Improving a nanobody against a fibronectin type-III domain protein

The target, a fibronectin type-III domain-containing protein from Cyclorrhapha: VPSQPSNFRATDIGETAVTLQWSRPTHSSENIVHYELYWNDTYANQDHHKRISNTESYTLDGLYPDTLYYIWLAARSQRGEGATTPPIPVRTKQYGKHF

The starting nanobody, numbered sequentially along its chain: QVQLQESGGGLVQPGGSLRLSCAASGRDVSIVYSSWFRQAPGKEREFVATASASSDYTFYADSVQGRFTVSRDNAKNTVYLQMNSLKPEDTAVYYCAILVLLPKSKFYLYWGQGTQVTVSS

This is the structural model for those sequences.
């Protein structure tokens, strides 16, 4: 199975979306079919998952504003899901409104 | 199962300090991130602070930046929130939330039951 994706990070953090970037695993001879994206929604304490195409960037949307998420990623080959990245914390921004 | 025991809350005067503790126990506990949240009566729970287990990353809510510090004692598997220069606005139930690495590369977020902090004259 593949090793973990490298340099997994959030590059643009919005109010309801976050853009994630990474590089494919460097220590694997296996062909990557797609990626498995996971996140924990600390507001609801729920785990979420989405299969994403074989890319190195993805914008995760549908998030709550001003909310802490833990996000992690694994590559998948025909042999299965590989090692995950360490989770990264991402806090979405508040709406630009005031009260 | 992983169990969290929060302690250190109480009544304190404005300008005072408290240190909250969150002790994690259980088989194969491997803390990845620790976080603190708070909820005042009638309000939604809000983020306070988070820190990585390696201490390479810490992040604080604007309202507590410079006054609160997260720290960790790995030998005791305990996370701390040092709260200085306390204000009445800091009055809330404080929760710790610990992201744990479980066997088979599974991550799970555990929540404590909360400890009351009251800042009042």
């Amino acid at each position: 199975v593949p090793s973990q994706p490298s340099n997994f990070r959030a590059t643009d953090i919005g109010e309801t979306a976050v853009t994630l970037q990474w590089s494919r695993p460097t220590h694997s001879s296996e062909n990557i079919v797609h990626y498995e994206l996971y996140w924990n929604d600390t507001y609801a304490n729920q785990d979420h998952h989405k299969r994403i195409s074989n890319t190195e960037s993805y914008t995760l949307d549908g998030l709550y504003p001003d909310t802490l998420y833990y996000i992690w990623l694994a590559a998948r080959s025909q042999r299965g899901e590989g090692a995950t990245t360490p989770p990264i914390p991402v806090r979405t921004k508040q709406y630009g409104k005031h009260f | 199962q992983v169990q969290l025991q929060e302690s250190g809350g109480g009544l304190v005067q404005p300008g005072g300090s408290l240190r909250l503790s969150c002790a994690a126990s259980g088989r194969d506990v491997s803390i990845v991130y620790s976080s603190w949240f708070r909820q005042a009566p009638g309000k939604e729970r809000e983020f306070v602070a988070t820190a990585s287990a390696s201490s390479d990353y810490t992040f604080y809510a604007d309202s507590v930046q410079g006054r609160f510090t997260v720290s960790r004692d790995n030998a005791k598997n305990t996370v701390y929130l040092q709260m200085n220069s306390l204000k009445p606005e800091d009055t809330a139930v404080y929760y710790c939330a610990i992201l744990v690495l479980l066997p088979k590369s599974k991550f799970y977020l555990y929540w404590g039951q909360g400890t009351q902090v009251t800042v009042s004259s």

Every structure and every effect on binding here is computed, not measured.

Problem: Binder K104, in CDR3, has no lasting contact with the target. What does the swap K104R do?

Solution: It is predicted to be neutral, and the starting design remains the parent. Arginine keeps the positive charge and finds no steady partner either, although binder F37 now meets target T42.

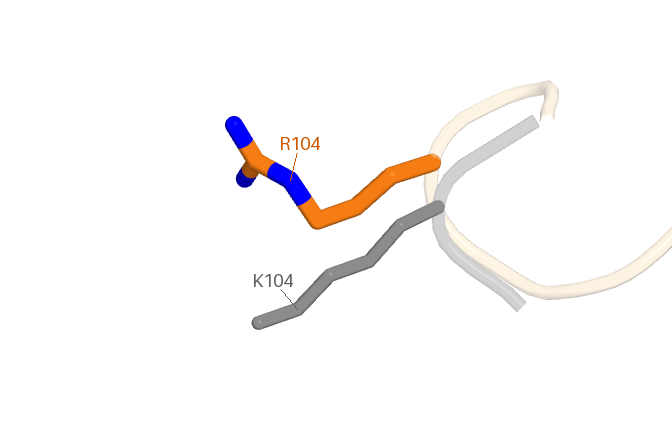
K104R, with no target residue near enough to draw; close-ups show old side chains in gray, new ones in orange and target residues in blue. Here and below, any dashes link polar atoms that lie close in one sampled model; some don't hold up in repeat predictions, and the text doesn't count them.

Problem: Binder Y33, in CDR1, rests on target Y70, P87 and P89 and hydrogen-bonds to the P87 backbone. Binder D56 (CDR2) and Y108 (CDR3) make no steady contact. How does Y33I+D56R+Y108R fare?

Solution: Predicted affinity rises, and this mutant becomes the parent. I33 gives up the hydrogen bond but keeps the packing and adds target I88, while neither arginine engages steadily. Binder Y57 also reaches I88, and binder T50 loses its hydrogen bond to target Y70. Isoleucine may suit this nonpolar patch, but no single swap can take the credit.

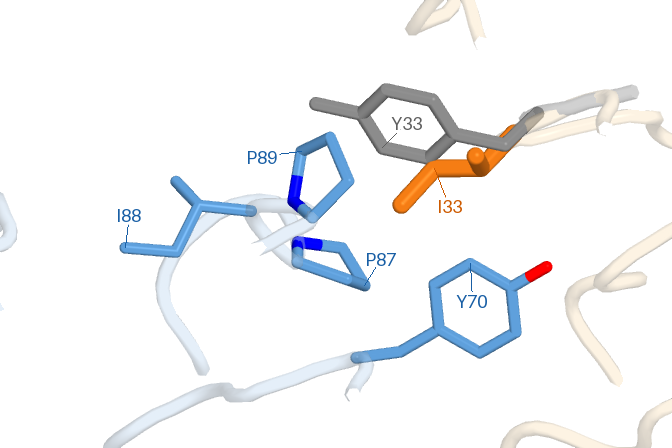
Y33I beside target Y70, P87, I88 and P89.

Problem: Binder F59, in CDR2, lies against target L68, P89 and R91. What happens with F59W?

Solution: The mutant is predicted to bind much more weakly, so F59 stays. Tryptophan holds on to P89 alone. Its bulkier double ring probably cannot settle where the phenyl ring fits.

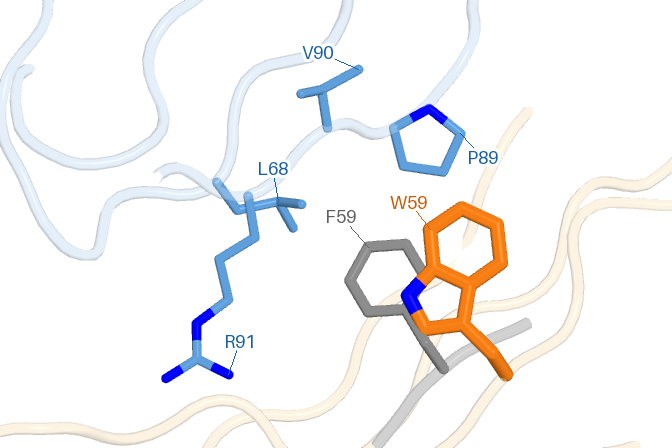
F59W with target L68, P89, V90 and R91.

Problem: How does F59N affect the same contacts with target L68, P89 and R91?

Solution: Predicted affinity falls sharply, and the parent is kept. Asparagine only grazes R91, and binder Y57 loses target I88. A small polar side chain seems unable to cover this surface as a six-membered ring does.

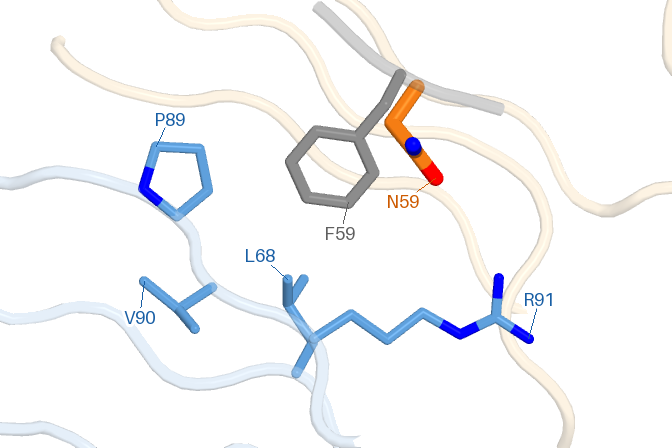
F59N with target L68, P89, V90 and R91.

Problem: Binder L109, in CDR3, touches target N40 and Y70. What is the effect of L109V?

Solution: The swap is predicted to be strongly deleterious and is dropped. The mutant has no reliable docked position, so its contacts are unknown. Valine is shorter and branches nearer the backbone, which may leave Y70 out of reach.

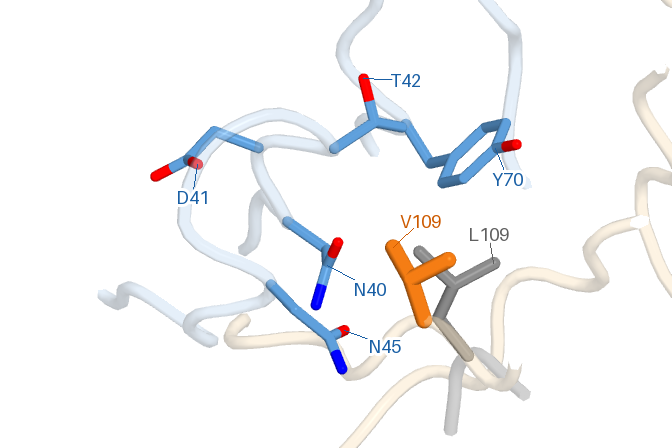
L109V overlaid on the parent's pose, near target N40, D41, T42, N45 and Y70.

Problem: Binder L101, in CDR3, has no steady partner on the target. What does L101R do?

Solution: It is expected to enhance affinity and is carried forward. R101 has no steady partner either, though nearby binder S105 now touches target T84. The contacts do not clearly explain the gain, which may be an indirect effect on the loop.

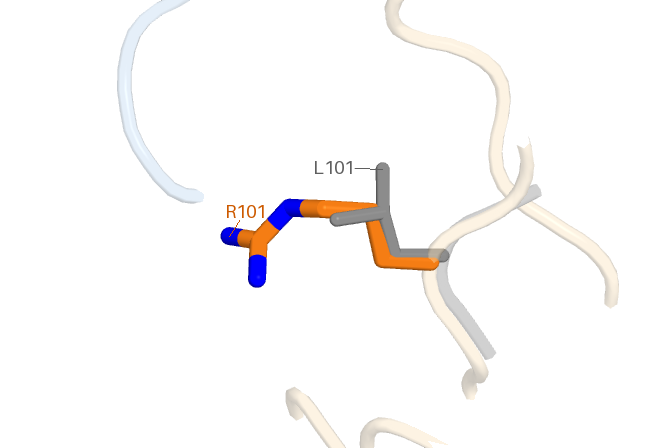
L101R, with no target residue near enough to draw.

Problem: Binder Y57 rests on target I88 and P89. In CDR3, A97 brushes target Y70, F107 lies on W72 and P87, and L109 meets T42 and Y70. How does Y57T+A97V+F107R+L109P compare with the parent?

Solution: It underperforms badly in silico and is discarded. No trustworthy complex emerges. Removing aromatic rings from nonpolar surfaces and forcing a proline into CDR3 could each do harm, but their effects cannot be separated.

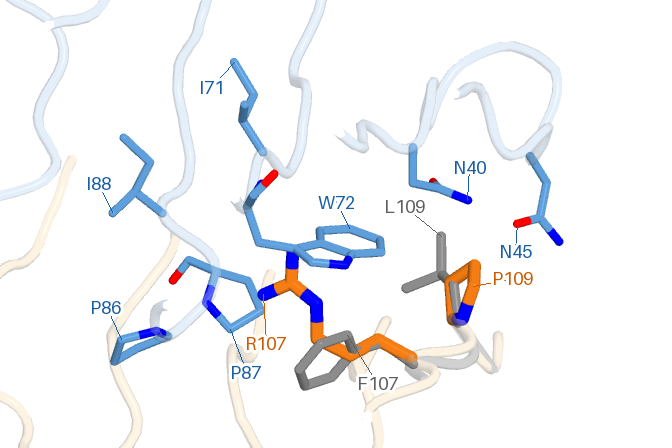
F107R and L109P overlaid on the parent's pose, near target N40, N45, W72 and P86 to I88.

Problem: Binder S105, in CDR3, contacts target T84. What follows from S105G?

Solution: Predicted affinity is essentially unchanged, and the parent keeps its serine. Glycine only skims T84, while binder F37 picks up target T42. The serine contact appears to be dispensable.

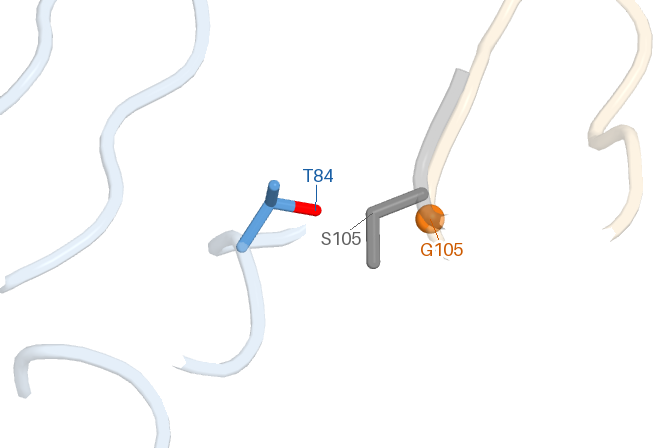
S105G beside target T84.

Problem: Binder V32, in CDR1, sits against target P87. What does V32L do?

Solution: The mutant is predicted to bind more weakly, so valine stays. Leucine still touches P87 and gains no new partner. The contacts leave the loss unexplained, though a compact side chain may simply fit better.

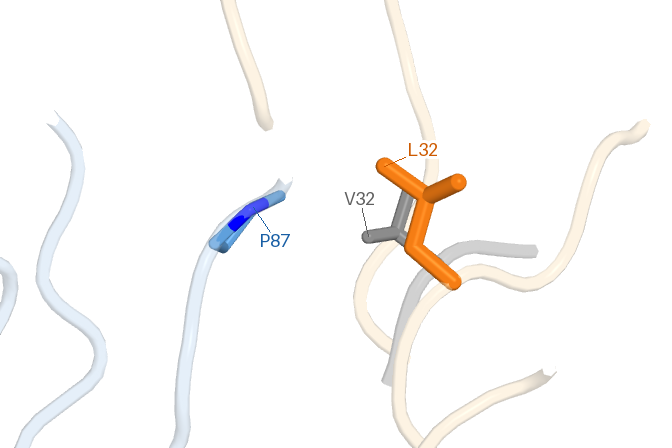
V32L beside target P87.

Problem: Binder I33 covers target Y70 and P87 to P89, Y57 rests on I88 and P89, and L99, in CDR3, touches Y70 and P87. What is the result of I33L+Y57F+L99K?

Solution: The combination is expected to reduce affinity greatly and is not kept. Its placement on the target is uncertain. Burying a lysine charge against Y70 and P87 would plausibly be costly, but the other swaps may contribute.

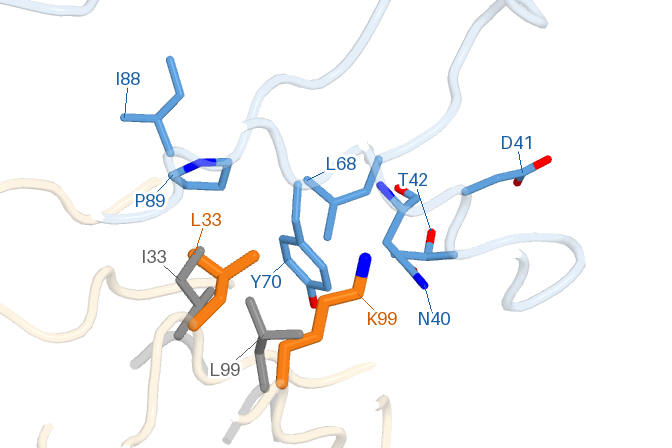
I33L and L99K overlaid on the parent's pose, near target N40, T42, L68, Y70, I88 and P89.

Problem: With binder L99 lying on target Y70 and P87, what does L99F do alone?

Solution: This mutant outperforms the parent in silico and replaces it. Phenylalanine keeps the old partners and extends to target N40 and W72, although binder S105 eases off T84. A broad, flat ring probably fills the space among the target's aromatic residues and proline better than leucine.

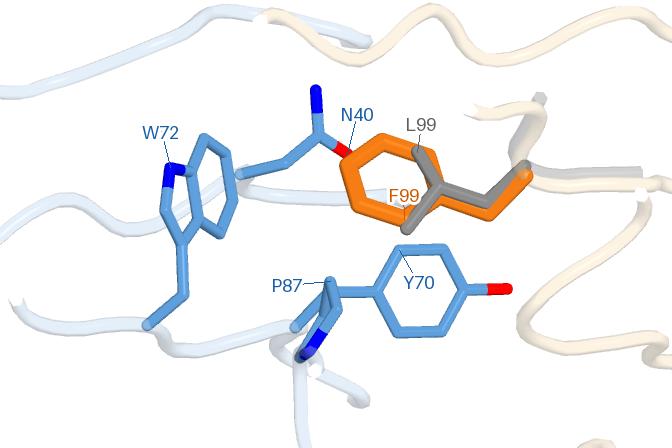
F99 replacing L99 among target N40, Y70, W72 and P87.

Problem: Binder I33 contacts target Y70 and P87 to P89, T50 in CDR2 contacts L68 and P89, and F99 contacts N40, Y70, W72 and P87. How does I33Y+T50M+F99Y fare?

Solution: Predicted affinity falls steeply, and the parent stands. The mutant cannot be docked with confidence. Each swap adds bulk around the same patch, so joint crowding is plausible. Y33 was accommodated in the starting design, so its return alone need not be the cause.

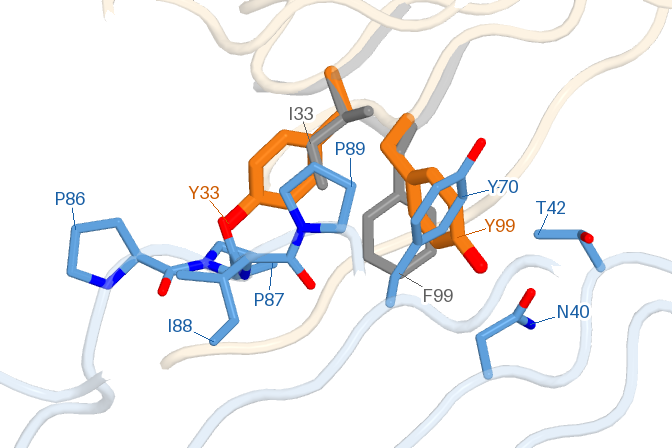
I33Y and F99Y overlaid on the parent's pose, near target N40, T42, Y70 and P86 to P89.

Problem: Binder Y57 lies on target I88 and P89, S105 grazes W72 and T84, and L109 touches T42, N45 and Y70. What comes of Y57L+S105L+L109H?

Solution: The mutant is predicted to bind far more weakly and is set aside. The binder shifts on the target. H109 forms hydrogen bonds to N45 and Y70, but L57 keeps only P89, L105 has no steady contact, and binder F59 loses target L68 and R91. The new bonds apparently fail to offset the lost packing.

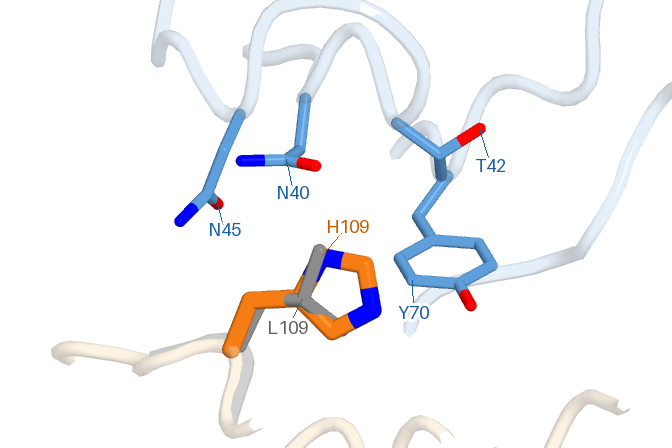
L109H with target N40, T42, N45 and Y70.

Problem: Binder V32 touches target P87, Y57 touches I88 and P89, and F107 touches W72 and P87. What does V32F+Y57K+F107V do?

Solution: It is predicted to be highly deleterious, so the parent is retained. No dependable binding position is found. The swaps enlarge one side chain beside P87, shrink another and put a charge by I88 and P89, any of which could spoil the fit.

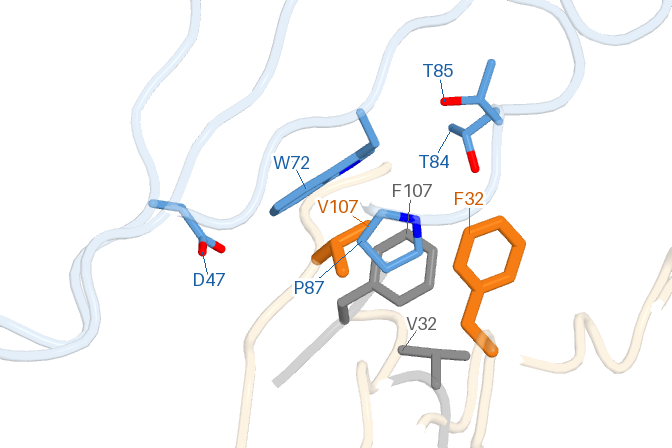
F107V and V32F near target D47, W72, T84, T85 and P87.

Problem: Binder F59 contacts target L68 and P89 to R91, and F99 contacts N40, Y70, W72 and P87. Binder S105 brushes W72 and T84, while F107 rests on W72 and P87. How does F59Y+F99W+S105G+F107Y compare?

Solution: Predicted affinity rises, giving a new parent. Y59 lies on V90 and R91, W99 covers Y70, W72 and P87, Y107 settles on P86 and P87, and G105 has no steady contact. Elsewhere, binder F37 and R45 engage target T42 as L109 leaves it, and binder S52 replaces T50 on target P89. S105G was neutral earlier, so the aromatic swaps are the likelier source of the gain, though none is isolated.

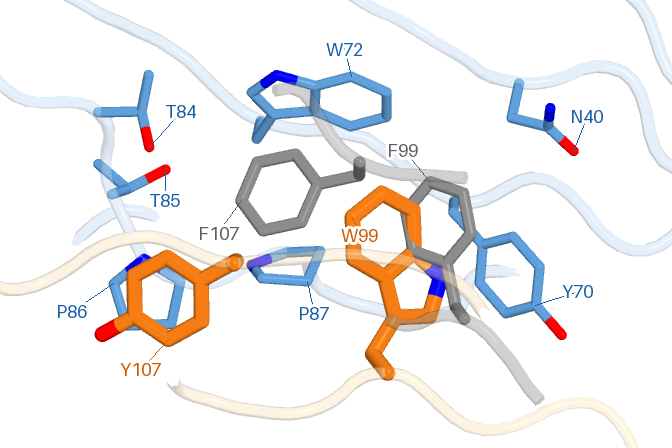
F99W and F107Y with target N40, Y70, W72 and T84 to P87.

Problem: Binder Y57 now hydrogen-bonds to the backbone of target A10 as well as resting on I88 and P89. What is the effect of Y57F?

Solution: The swap is expected to reduce affinity sharply, and tyrosine stays. F57 retains only P89, and binder Y59 loses target V90. Since only a hydroxyl is removed, its bond to A10 probably anchors the ring and helps position CDR2.

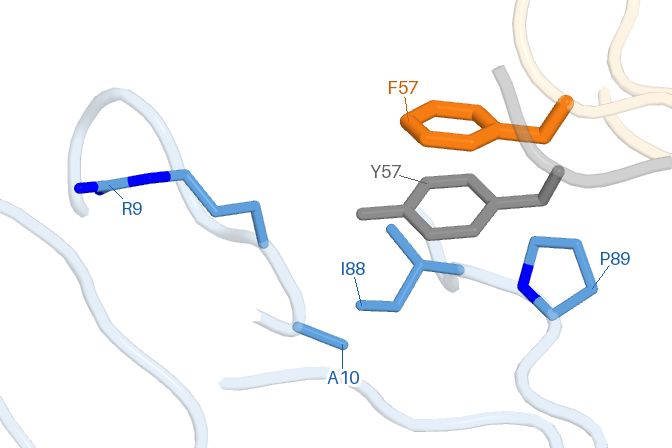
Y57F with target R9, A10, I88 and P89.

Problem: Binder Y59 contacts target V90 and R91, W99 contacts Y70, W72 and P87, and Y107 contacts P86 and P87. Binder L102, in CDR3, has no steady partner. What does Y59F+W99L+L102R+Y107F do?

Solution: The mutant underperforms by a wide margin in silico and is rejected. F59 and F107 resume their earlier contacts, L99 misses W72, and R102 finds no steady partner. Binder Y57 loses its hydrogen bond to target A10, as does the binder Y60 backbone to target R91. The restored residues may seat the binder less well together, though L102R could share the blame.

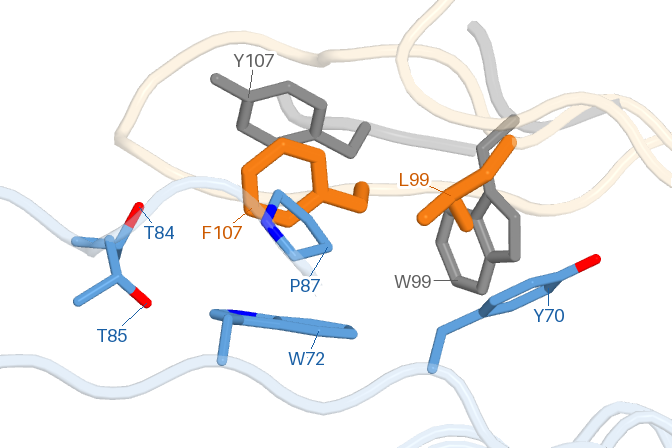
Y107F and W99L near target Y70, W72, T84, T85 and P87, with the parent overlaid on the mutant's pose.

The best design carries Y33I+D56R+F59Y+L99W+L101R+S105G+F107Y+Y108R. It is predicted to bind much more tightly than the starting nanobody, with a confidently modelled interface.

Its sequence: QVQLQESGGGLVQPGGSLRLSCAASGRDVSIVISSWFRQAPGKEREFVATASASSRYTYYADSVQGRFTVSRDNAKNTVYLQMNSLKPEDTAVYYCAIWVRLPKGKYRLYWGQGTQVTVSS

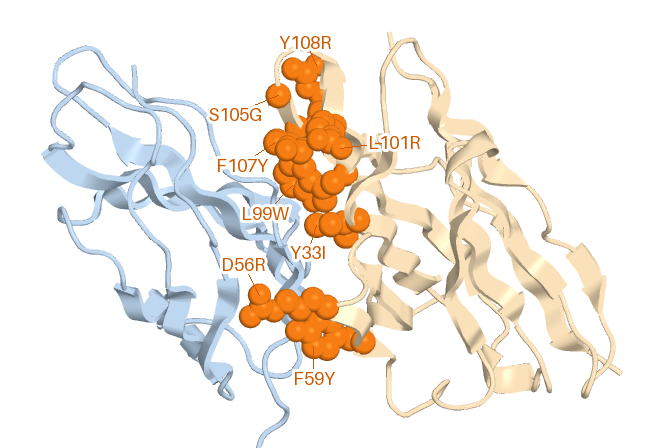
The final complex, with the target in pale blue, the binder in pale orange and side chains that differ from the start as orange spheres.

The predictions favor close nonpolar packing over target Y70, W72 and P87 to P89. On the binder, that means a compact valine at 32, isoleucine at 33, a large aromatic residue at 99, a phenylalanine or tyrosine ring at 107, and leucine at 109. The preferences at 33 and 107, and for tryptophan over phenylalanine at 99, rest on combined swaps only. In CDR2, the predictions favor tyrosine at 57, whose hydroxyl can reach the target A10 backbone, and phenylalanine or tyrosine at 59, against target R91.

Polar contacts, never tested by swaps, complete the modelled interface. Binder S35 hydrogen-bonds to target Y70, E44 to Y43, R45 to the T42 backbone and the Y60 backbone to R91. Binder D62 bonds to target Q94 and forms a salt bridge with K97. Away from the contact surface, arginine is favored at binder 101 for unclear reasons, while the swaps at 104 and 105 make little predicted difference. Binder R56 ends up near the like-charged target R9, so its presence is no evidence that the site wants a positive charge.

The predictions argue against enlarging binder 32, shortening 109, removing the hydroxyl at 57, and placing tryptophan or asparagine at 59. Less certainly, they also discourage charged side chains at 57, 99 and 107, where the target offers mostly nonpolar surface.